Designing a minibinder against an archaeal phosphoesterase

How does a small protein hold on to a surface that is partly charged and partly oily? Our target, a phosphoesterase from Archaea, presents loops rich in histidines and charged residues alongside a helical stretch bearing nonpolar side chains. Covering nonpolar surface is generally favorable, but a charge stripped of its water needs a new partner, and a binder has to balance the two.

The target sequence is: MKIIAISDTHIKHGSILEQLPEELVVLLKEADMIIHAGDFVMKAAFDELAGLNRLEAVHGNMDEIKLKEILPERRVIEAEGVKIGIVHEAALSLQDTTGAWYLAKEMGVDVLVFGHIHKPVIERADMLLVCPGSPTFPRLSEPAAVELVIDGGKISGKVITLTGATCGAIESARSFYK

We start from this helical minibinder of 71 residues: SKEEYLERLVNADPMEQLKILAEAYLEQVKKNGKSFKEFKSDMIKFVSKRFDEDDDKDFIKEFLDYLEQLQ

Co-folded model of the target and the binder:
């Protein structure tokens, strides 16, 4: 099973499918499932993604009230024997994943997908801790998504870097120094 | 050195990262003969592509205030 996880798309007007990198739209269509860890902003953006493929989502702090009324704060799904937790905010400091670890233990999941920090993270602890970053508003990171693969009851993940017109702050910094 | 510069960036929080980037870019602008106005415009474009003007409003304002101090 192949899952594409995204978060914090922050599309406030227009079509999300027109504003996402084209390579990401292809991956979203071809996946078995889409995970969105919150902050769509508009219900229209949620509706477009739900029309594209199976969508499992939670709401985030910036989502409009219509979305908060139909999406939970937390979601646990099971896919091929793997329990997947989804939450927008995992009570993180910017410097570690301790809050995400505690939340994953509380939820009893094999992987926790979270958003909010706009930075791609994959960390193996007792469980897999995943933040897909943001494909559209990456702050100081690169535009990103995460591919999750479930094979034989095991889950693995990799960051998909979407380097289109925007590069990460570290890559930009290299050009500024010279 | 370039290694020291990159290490500072990796270990900094987001606001400090932006300040370090701005300082490095200002040094390039001085060498290239660009104006401070052009420097500021470039940094505003960099930030506007990456940060949400509503969600990150206070963060953006703090950075813009910092840019004015570099004149």
């Amino acid at each position: 099973m192949k899952i594409i996880a995204i978060s914090d798309t922050h599309i406030k007007h227009g079509s999300i499918l027109e504003q996402l990198p084209e390579e990401l739209v292809v991956l979203l269509k071809e996946a078995d499932m889409i995970i969105h860890a919150g902050d769509f902003v508009m219900k229209a953006a949620f509706d477009e993604l739900a029309g594209l493929n199976r969508l499992e989502a939670v709401h985030g702090n910036m989502d409009e009230i219509k979305l908060k009324e139909i999406l939970p704060e937390r979601r646990v799904i099971e896919a091929e024997g793997v329990k997947i937790g989804i939450v927008h905010e995992a009570a993180l400091s910017l410097q570690d994943t301790t809050g995400a670890w505690y939340l994953a233990k509380e939820m009893g999941v094999d992987v926790l997908v979270f958003g909010h920090i706009h930075k791609p993270v994959i960390e193996r602890a007792d469980m897999l801790l995943v933040c897909p970053g943001s494909p559209t508003f990456p702050r100081l990171s690169e535009p990103a998504a995460v591919e999750l693969v479930i094979d034989g009851g095991k889950i693995s993940g990799k960051v998909i870097t979407l380097t289109g017109a925007t590069c990460g702050a570290i890559e930009s910094a290299r050009s500024f120094y010279k | 050195s370039k290694e020291e510069y990159l290490e500072r960036l990796v270990n900094a929080d987001p606001m400090e990262q932006l300040k370090i980037l701005a300082e490095a870019y200002l040094e390039q602008v001085k060498k290239n003969g660009k104006s401070f106005k052009e420097f500021k415009s470039d940094m505003i474009k960099f930030v506007s592509k990456r940060f949400d003007e509503d969600d990150d409003k206070d963060f953006i304002k703090e950075f813009l205030d910092y840019l004015e101090q570099l004149q």

All the structures and changes in binding that follow are computed predictions, and none has been measured in a laboratory. Each candidate adds one mutation to the working design, meaning the best so far, and is compared with it. The starting design has no reliable placement on the target, so we cannot say what its residues touch.

We begin in the binder's third helix, changing phenylalanine 46 to alanine. This candidate is predicted to bind more weakly. Its placement is also uncertain, so the lost ring might matter either to the interface or to the binder's own fold.

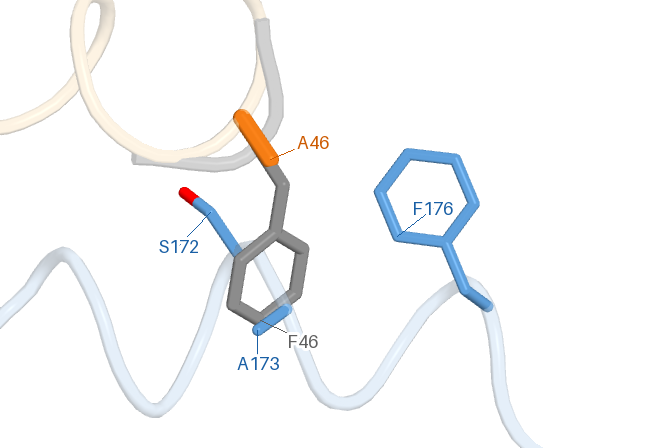
Phenylalanine 46 to alanine, with the old binder laid onto the new pose, the old side chain gray, the new one orange, and target residues Ser172, Ala173 and Phe176 blue. These views use one predicted model apiece and draw its polar contacts as dashes; some don't hold up in repeat predictions, and the text doesn't count them.

In the second helix, we change leucine 18 to serine. The mutation is predicted to weaken binding. There are no dependable contacts to consult, though a small polar residue may cost both nonpolar surface and helix stability.

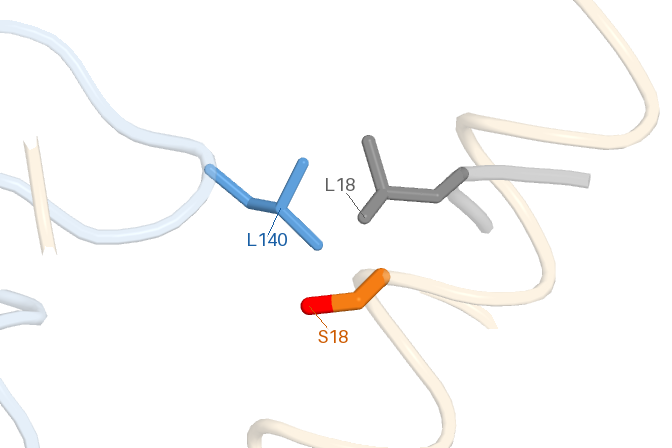
Leucine 18 to serine, with target Leu140.

Next comes arginine 50 to glutamate, a charge reversal in the third helix. Binding is predicted to be weaker. With the binder's position unresolved, we cannot blame any particular repulsion.

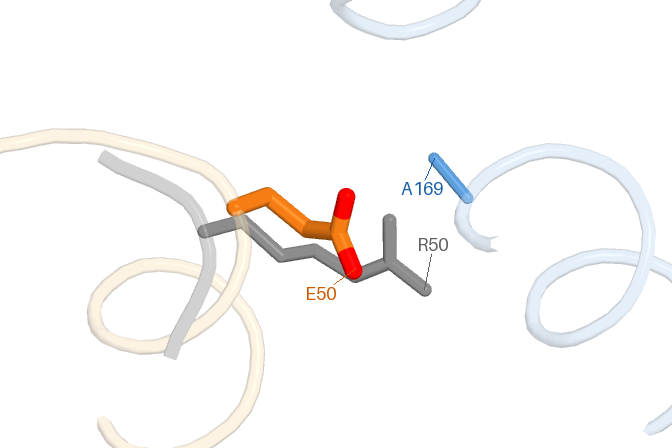
Arginine 50 to glutamate, with target Ala169 and the old binder laid onto the new pose.

In the loop after that helix, we change aspartate 52 to threonine. This too is predicted to weaken binding. A negative charge is gone, but no trustworthy contacts explain the result.

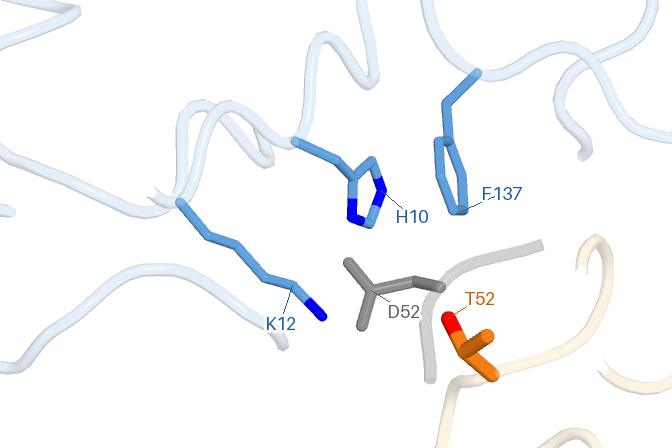
Aspartate 52 to threonine, with target His10, Lys12 and Phe137.

Now take arginine 50 to phenylalanine, which trades a charge for a large ring. Predicted binding stays about the same, and the placement remains uncertain. We keep the arginine.

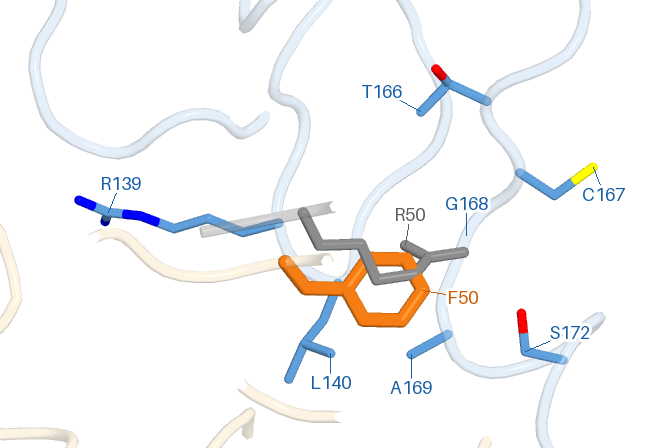
Arginine 50 to phenylalanine, with target residues including Arg139, Leu140 and Ser172.

In the first helix, valine 10 to phenylalanine enlarges a nonpolar side chain. The candidate is predicted to bind about as tightly as before. The added bulk does not settle the binder's position and is not retained.

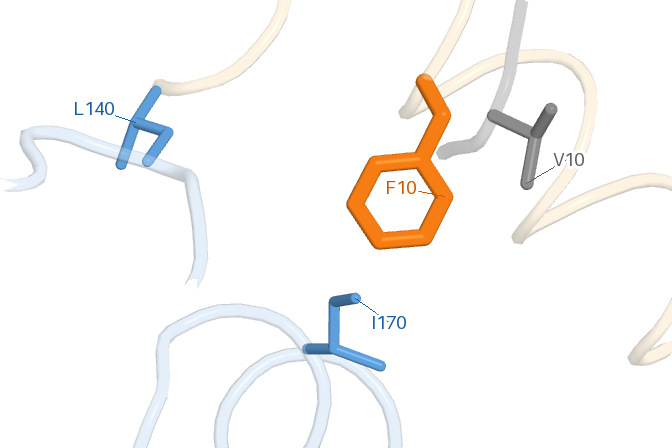
Valine 10 to phenylalanine, with target Leu140 and Ile170.

Changing arginine 50 to asparagine puts a short, neutral amide in the third helix. The prediction is weaker binding, again without a clear placement. Asparagine's poor fit to helices is one possible cause.

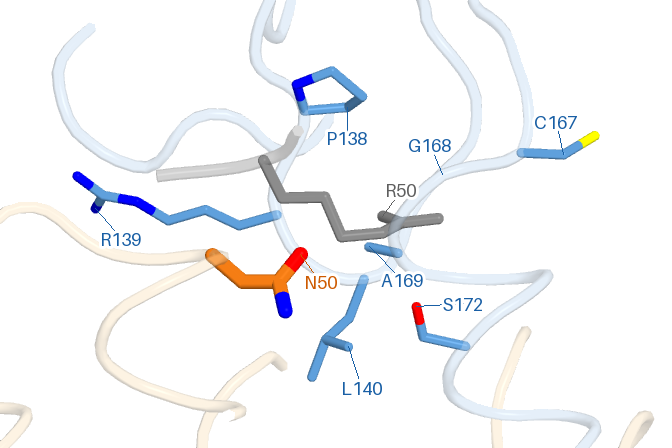
Arginine 50 to asparagine, with target residues including Pro138, Arg139 and Cys167.

Still on the starting sequence, we change aspartate 55 to glutamate, lengthening a loop side chain by one carbon. This candidate is predicted to bind far more tightly and becomes the working design. The binder now has a well-defined position, in which its Glu55 forms a salt bridge with target Arg139, hydrogen bonds to Asn61 and rests against Met62. The extra reach probably lets the same charge meet these partners, outweighing the nearby negative charge of target Asp39.

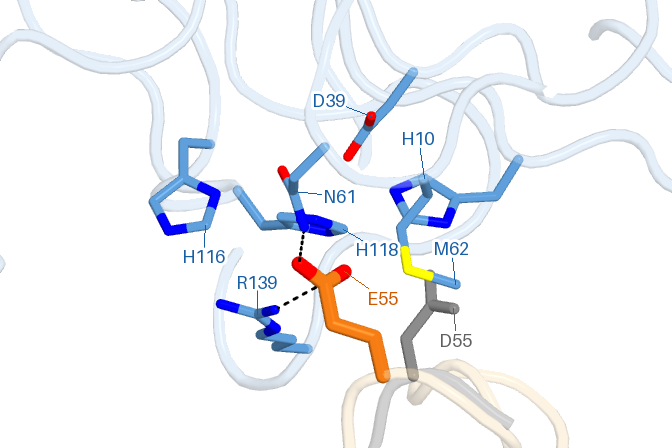
Aspartate 55 to glutamate, with target residues including Asp39, Asn61, Met62 and Arg139.

The binder's Pro14, in the second helix, lies against target Leu94. Changing proline 14 to leucine is predicted to strengthen binding, and we carry it forward. The leucine touches both Leu94 and Leu140 of the target, and the binder shifts. Its Leu21 exchanges target Phe176 for Ile170 and Arg174, and its Tyr25 gains Ala169, while its Lys2 and Tyr5 lose target Tyr177 and Ala173, respectively. Broader nonpolar packing is a plausible reason, though the shift may contribute.

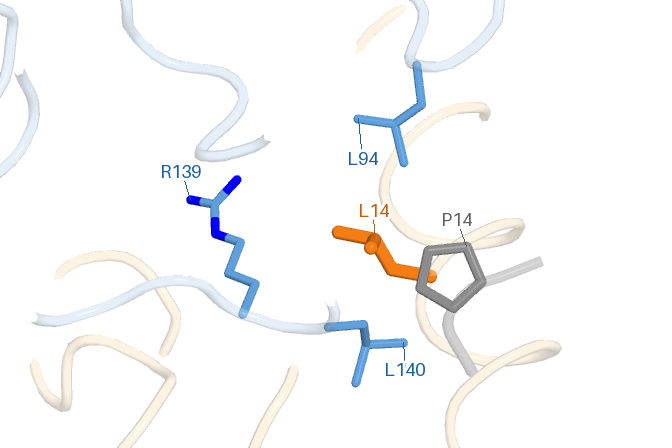
Proline 14 to leucine, with target Leu94, Arg139 and Leu140.

Farther along that helix, Tyr25 covers target Ala169, Ile170 and Ala173. With tyrosine 25 to histidine, the candidate is predicted to bind more weakly. Histidine makes no lasting contact, and binder Leu21 loses target Ile170. A smaller, more polar ring seems a poor match for this nonpolar patch.

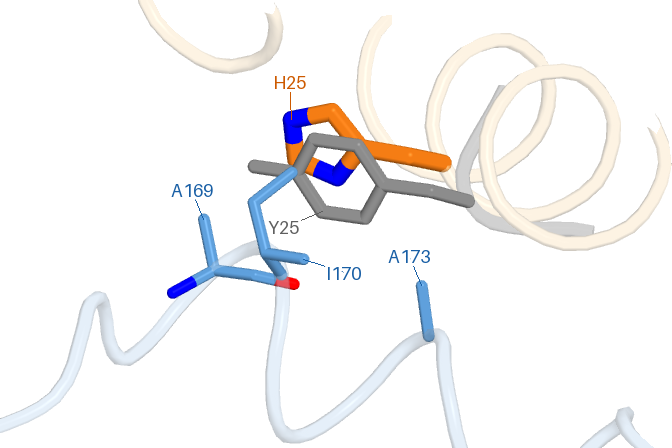
Tyrosine 25 to histidine, with target Ala169, Ile170 and Ala173.

Binder Arg50 now lies against target Pro138 and Arg139, hydrogen bonds to the backbone of Arg139 and Ser141, and forms a salt bridge with Glu171, although the target's positive Arg174 is close. Changing arginine 50 to leucine is predicted to weaken binding greatly. The binder can no longer be placed reliably, perhaps because leucine has neither arginine's reach nor its polar tip.

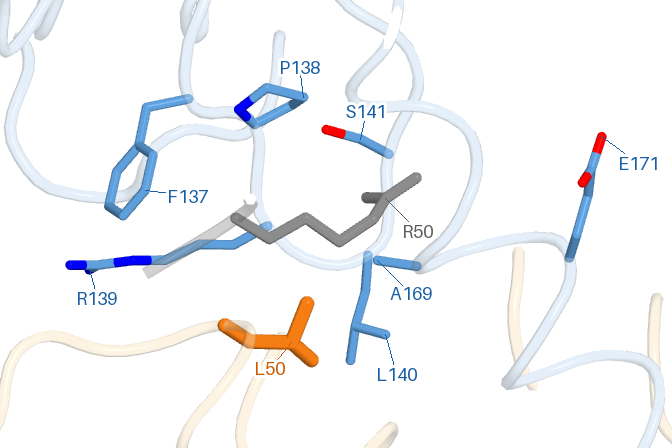
Arginine 50 to leucine, with target residues including Pro138, Arg139, Ser141 and Glu171.

What about arginine 50 to glutamine, which offers those same partners a neutral, polar side chain? It is predicted to bind far more weakly, and again the placement is lost. Polarity alone appears insufficient. Size may count as well as charge, since only bulky phenylalanine matches arginine, albeit in a design with no settled position.

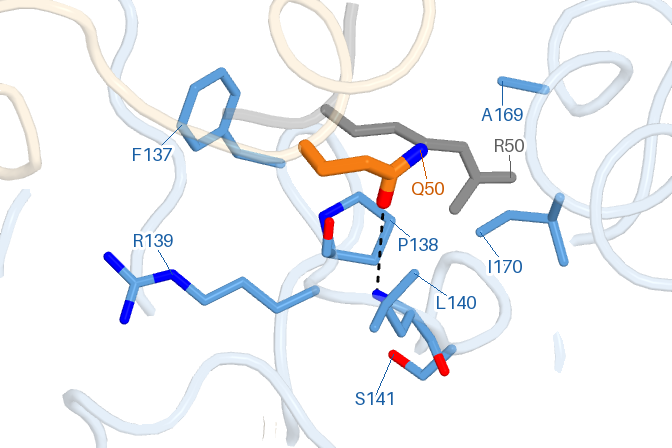
Arginine 50 to glutamine, with target residues including Pro138, Arg139 and Ser141.

Binder Glu55 engages target Asn61, Met62 and Arg139 while sitting near the negative Asp39. For glutamate 55 to leucine, the prediction is much weaker binding, with no dependable placement. Taken with the aspartate comparison, this suggests that the position needs both charge and length.

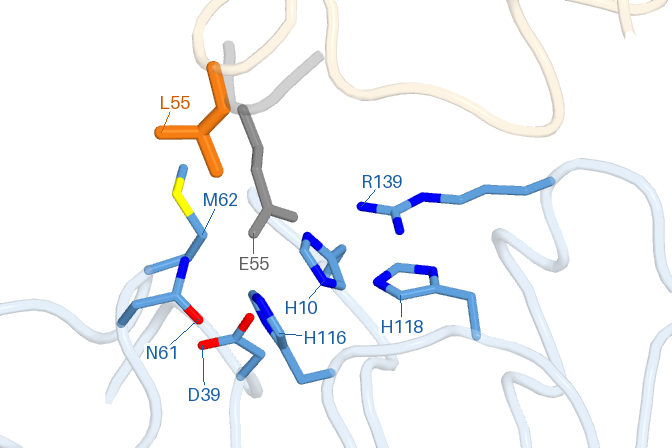
Glutamate 55 to leucine, with the variant laid onto the earlier design's pose and target residues including Asp39, Asn61, Met62 and Arg139.

Lys34, in a binder loop, only grazes target Ala169. Changing lysine 34 to tyrosine is predicted to weaken binding sharply. The tyrosine finds no consistent partner on the target, and the contacts do not explain so large an effect.

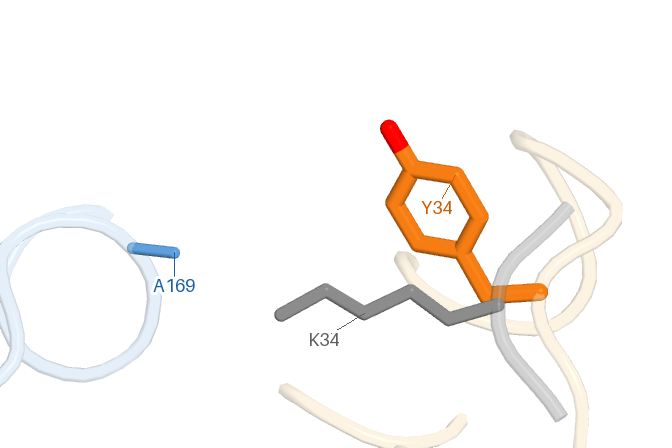
Lysine 34 to tyrosine, with target Ala169.

Lys2, in the binder's first helix, has no persistent contact with the target. With lysine 2 to leucine, the candidate is predicted to bind far more tightly and becomes the working design. Leu2 nestles against target Ala173, Arg174 and Tyr177. The binder shifts, bringing its Leu6 onto target Ile170 and its Leu9 onto Ala169 and Ile170, while its Leu14 leaves Leu94 and its Leu21 leaves Ile170 and Arg174. The likely benefit is a continuous strip of leucines facing the target helix.

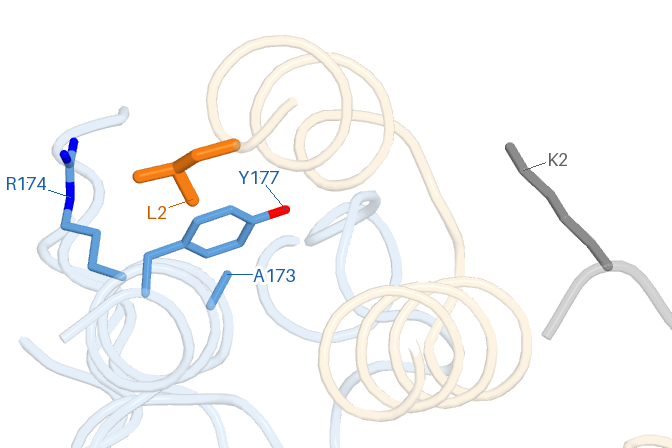
Lysine 2 to leucine, with target Ala173, Arg174 and Tyr177 and the old binder laid onto the new pose.

The binder's loop residue Phe51 presses against target Arg139 and Leu140. Changing phenylalanine 51 to alanine is predicted to weaken binding greatly. The placement becomes uncertain, suggesting that the ring is an anchor that a methyl group cannot replace.

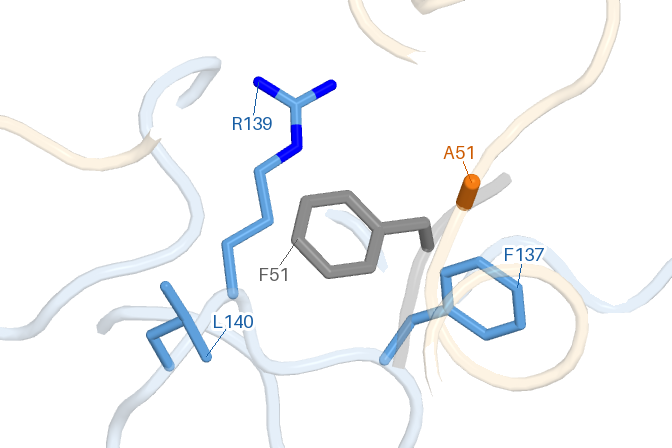
Phenylalanine 51 to alanine, with target Phe137, Arg139 and Leu140.

Gln17, in the binder's second helix, just brushes target Leu140 and Ala169. With glutamine 17 to valine, the candidate is predicted to bind much more weakly. Valine does sit against Leu140, but binder Leu2, Leu9 and Leu14 lose target Ala173, Ala169 and Arg139, respectively. Its branched shape may buy local packing at the expense of the wider fit.

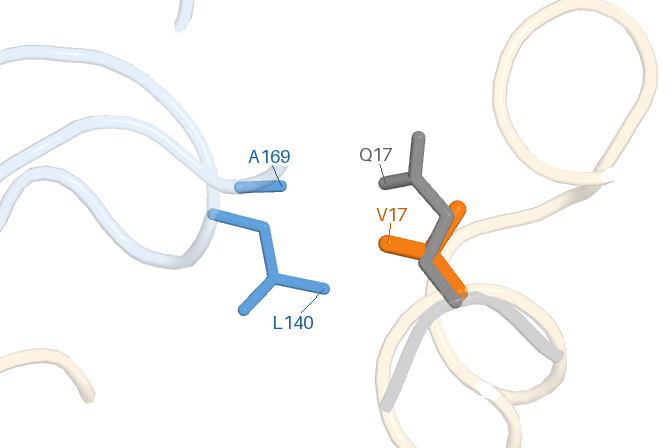
Glutamine 17 to valine, with target Leu140 and Ala169.

The best design overall combines aspartate 55 to glutamate, proline 14 to leucine and lysine 2 to leucine. It has a confidently modelled interface and is predicted to bind far more tightly than the start.

Its sequence is: SLEEYLERLVNADLMEQLKILAEAYLEQVKKNGKSFKEFKSDMIKFVSKRFDEDEDKDFIKEFLDYLEQLQ

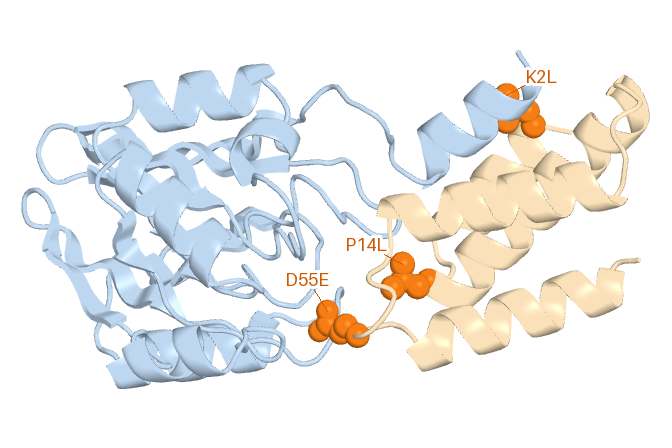
The whole final complex, with the target pale blue, the binder pale orange and the side chains that differ from the start as orange spheres.

So what does this target want? Along its helix, from Ala169 to Tyr177, the predictions favor substantial nonpolar or aromatic side chains: the binder's Leu2, Leu6, Leu9 and Leu21, together with Tyr25, which ends up against target Phe176. Around target Leu140 they favor similar chemistry, supplied by binder Leu14, Leu18, Phe46 and Phe51. The case for Leu6, Leu9 and Leu21 rests on modelled contacts alone.

At the target's polar loops, the predictions favor charged side chains of suitable length. Binder Glu55 reaches target Asn61 and Arg139, and binder Asp52 pairs with His10 and Lys12. Binder Arg50, in the final arrangement, hydrogen bonds to target Ser172 and to the backbone of Arg139 and Cys167.

The predictions argue against shrinking the nonpolar anchors, shortening Arg50, or taking length or charge from Glu55. They also advise care at binder Gln17 and Lys34, where a residue that hardly meets the target can still be costly to replace.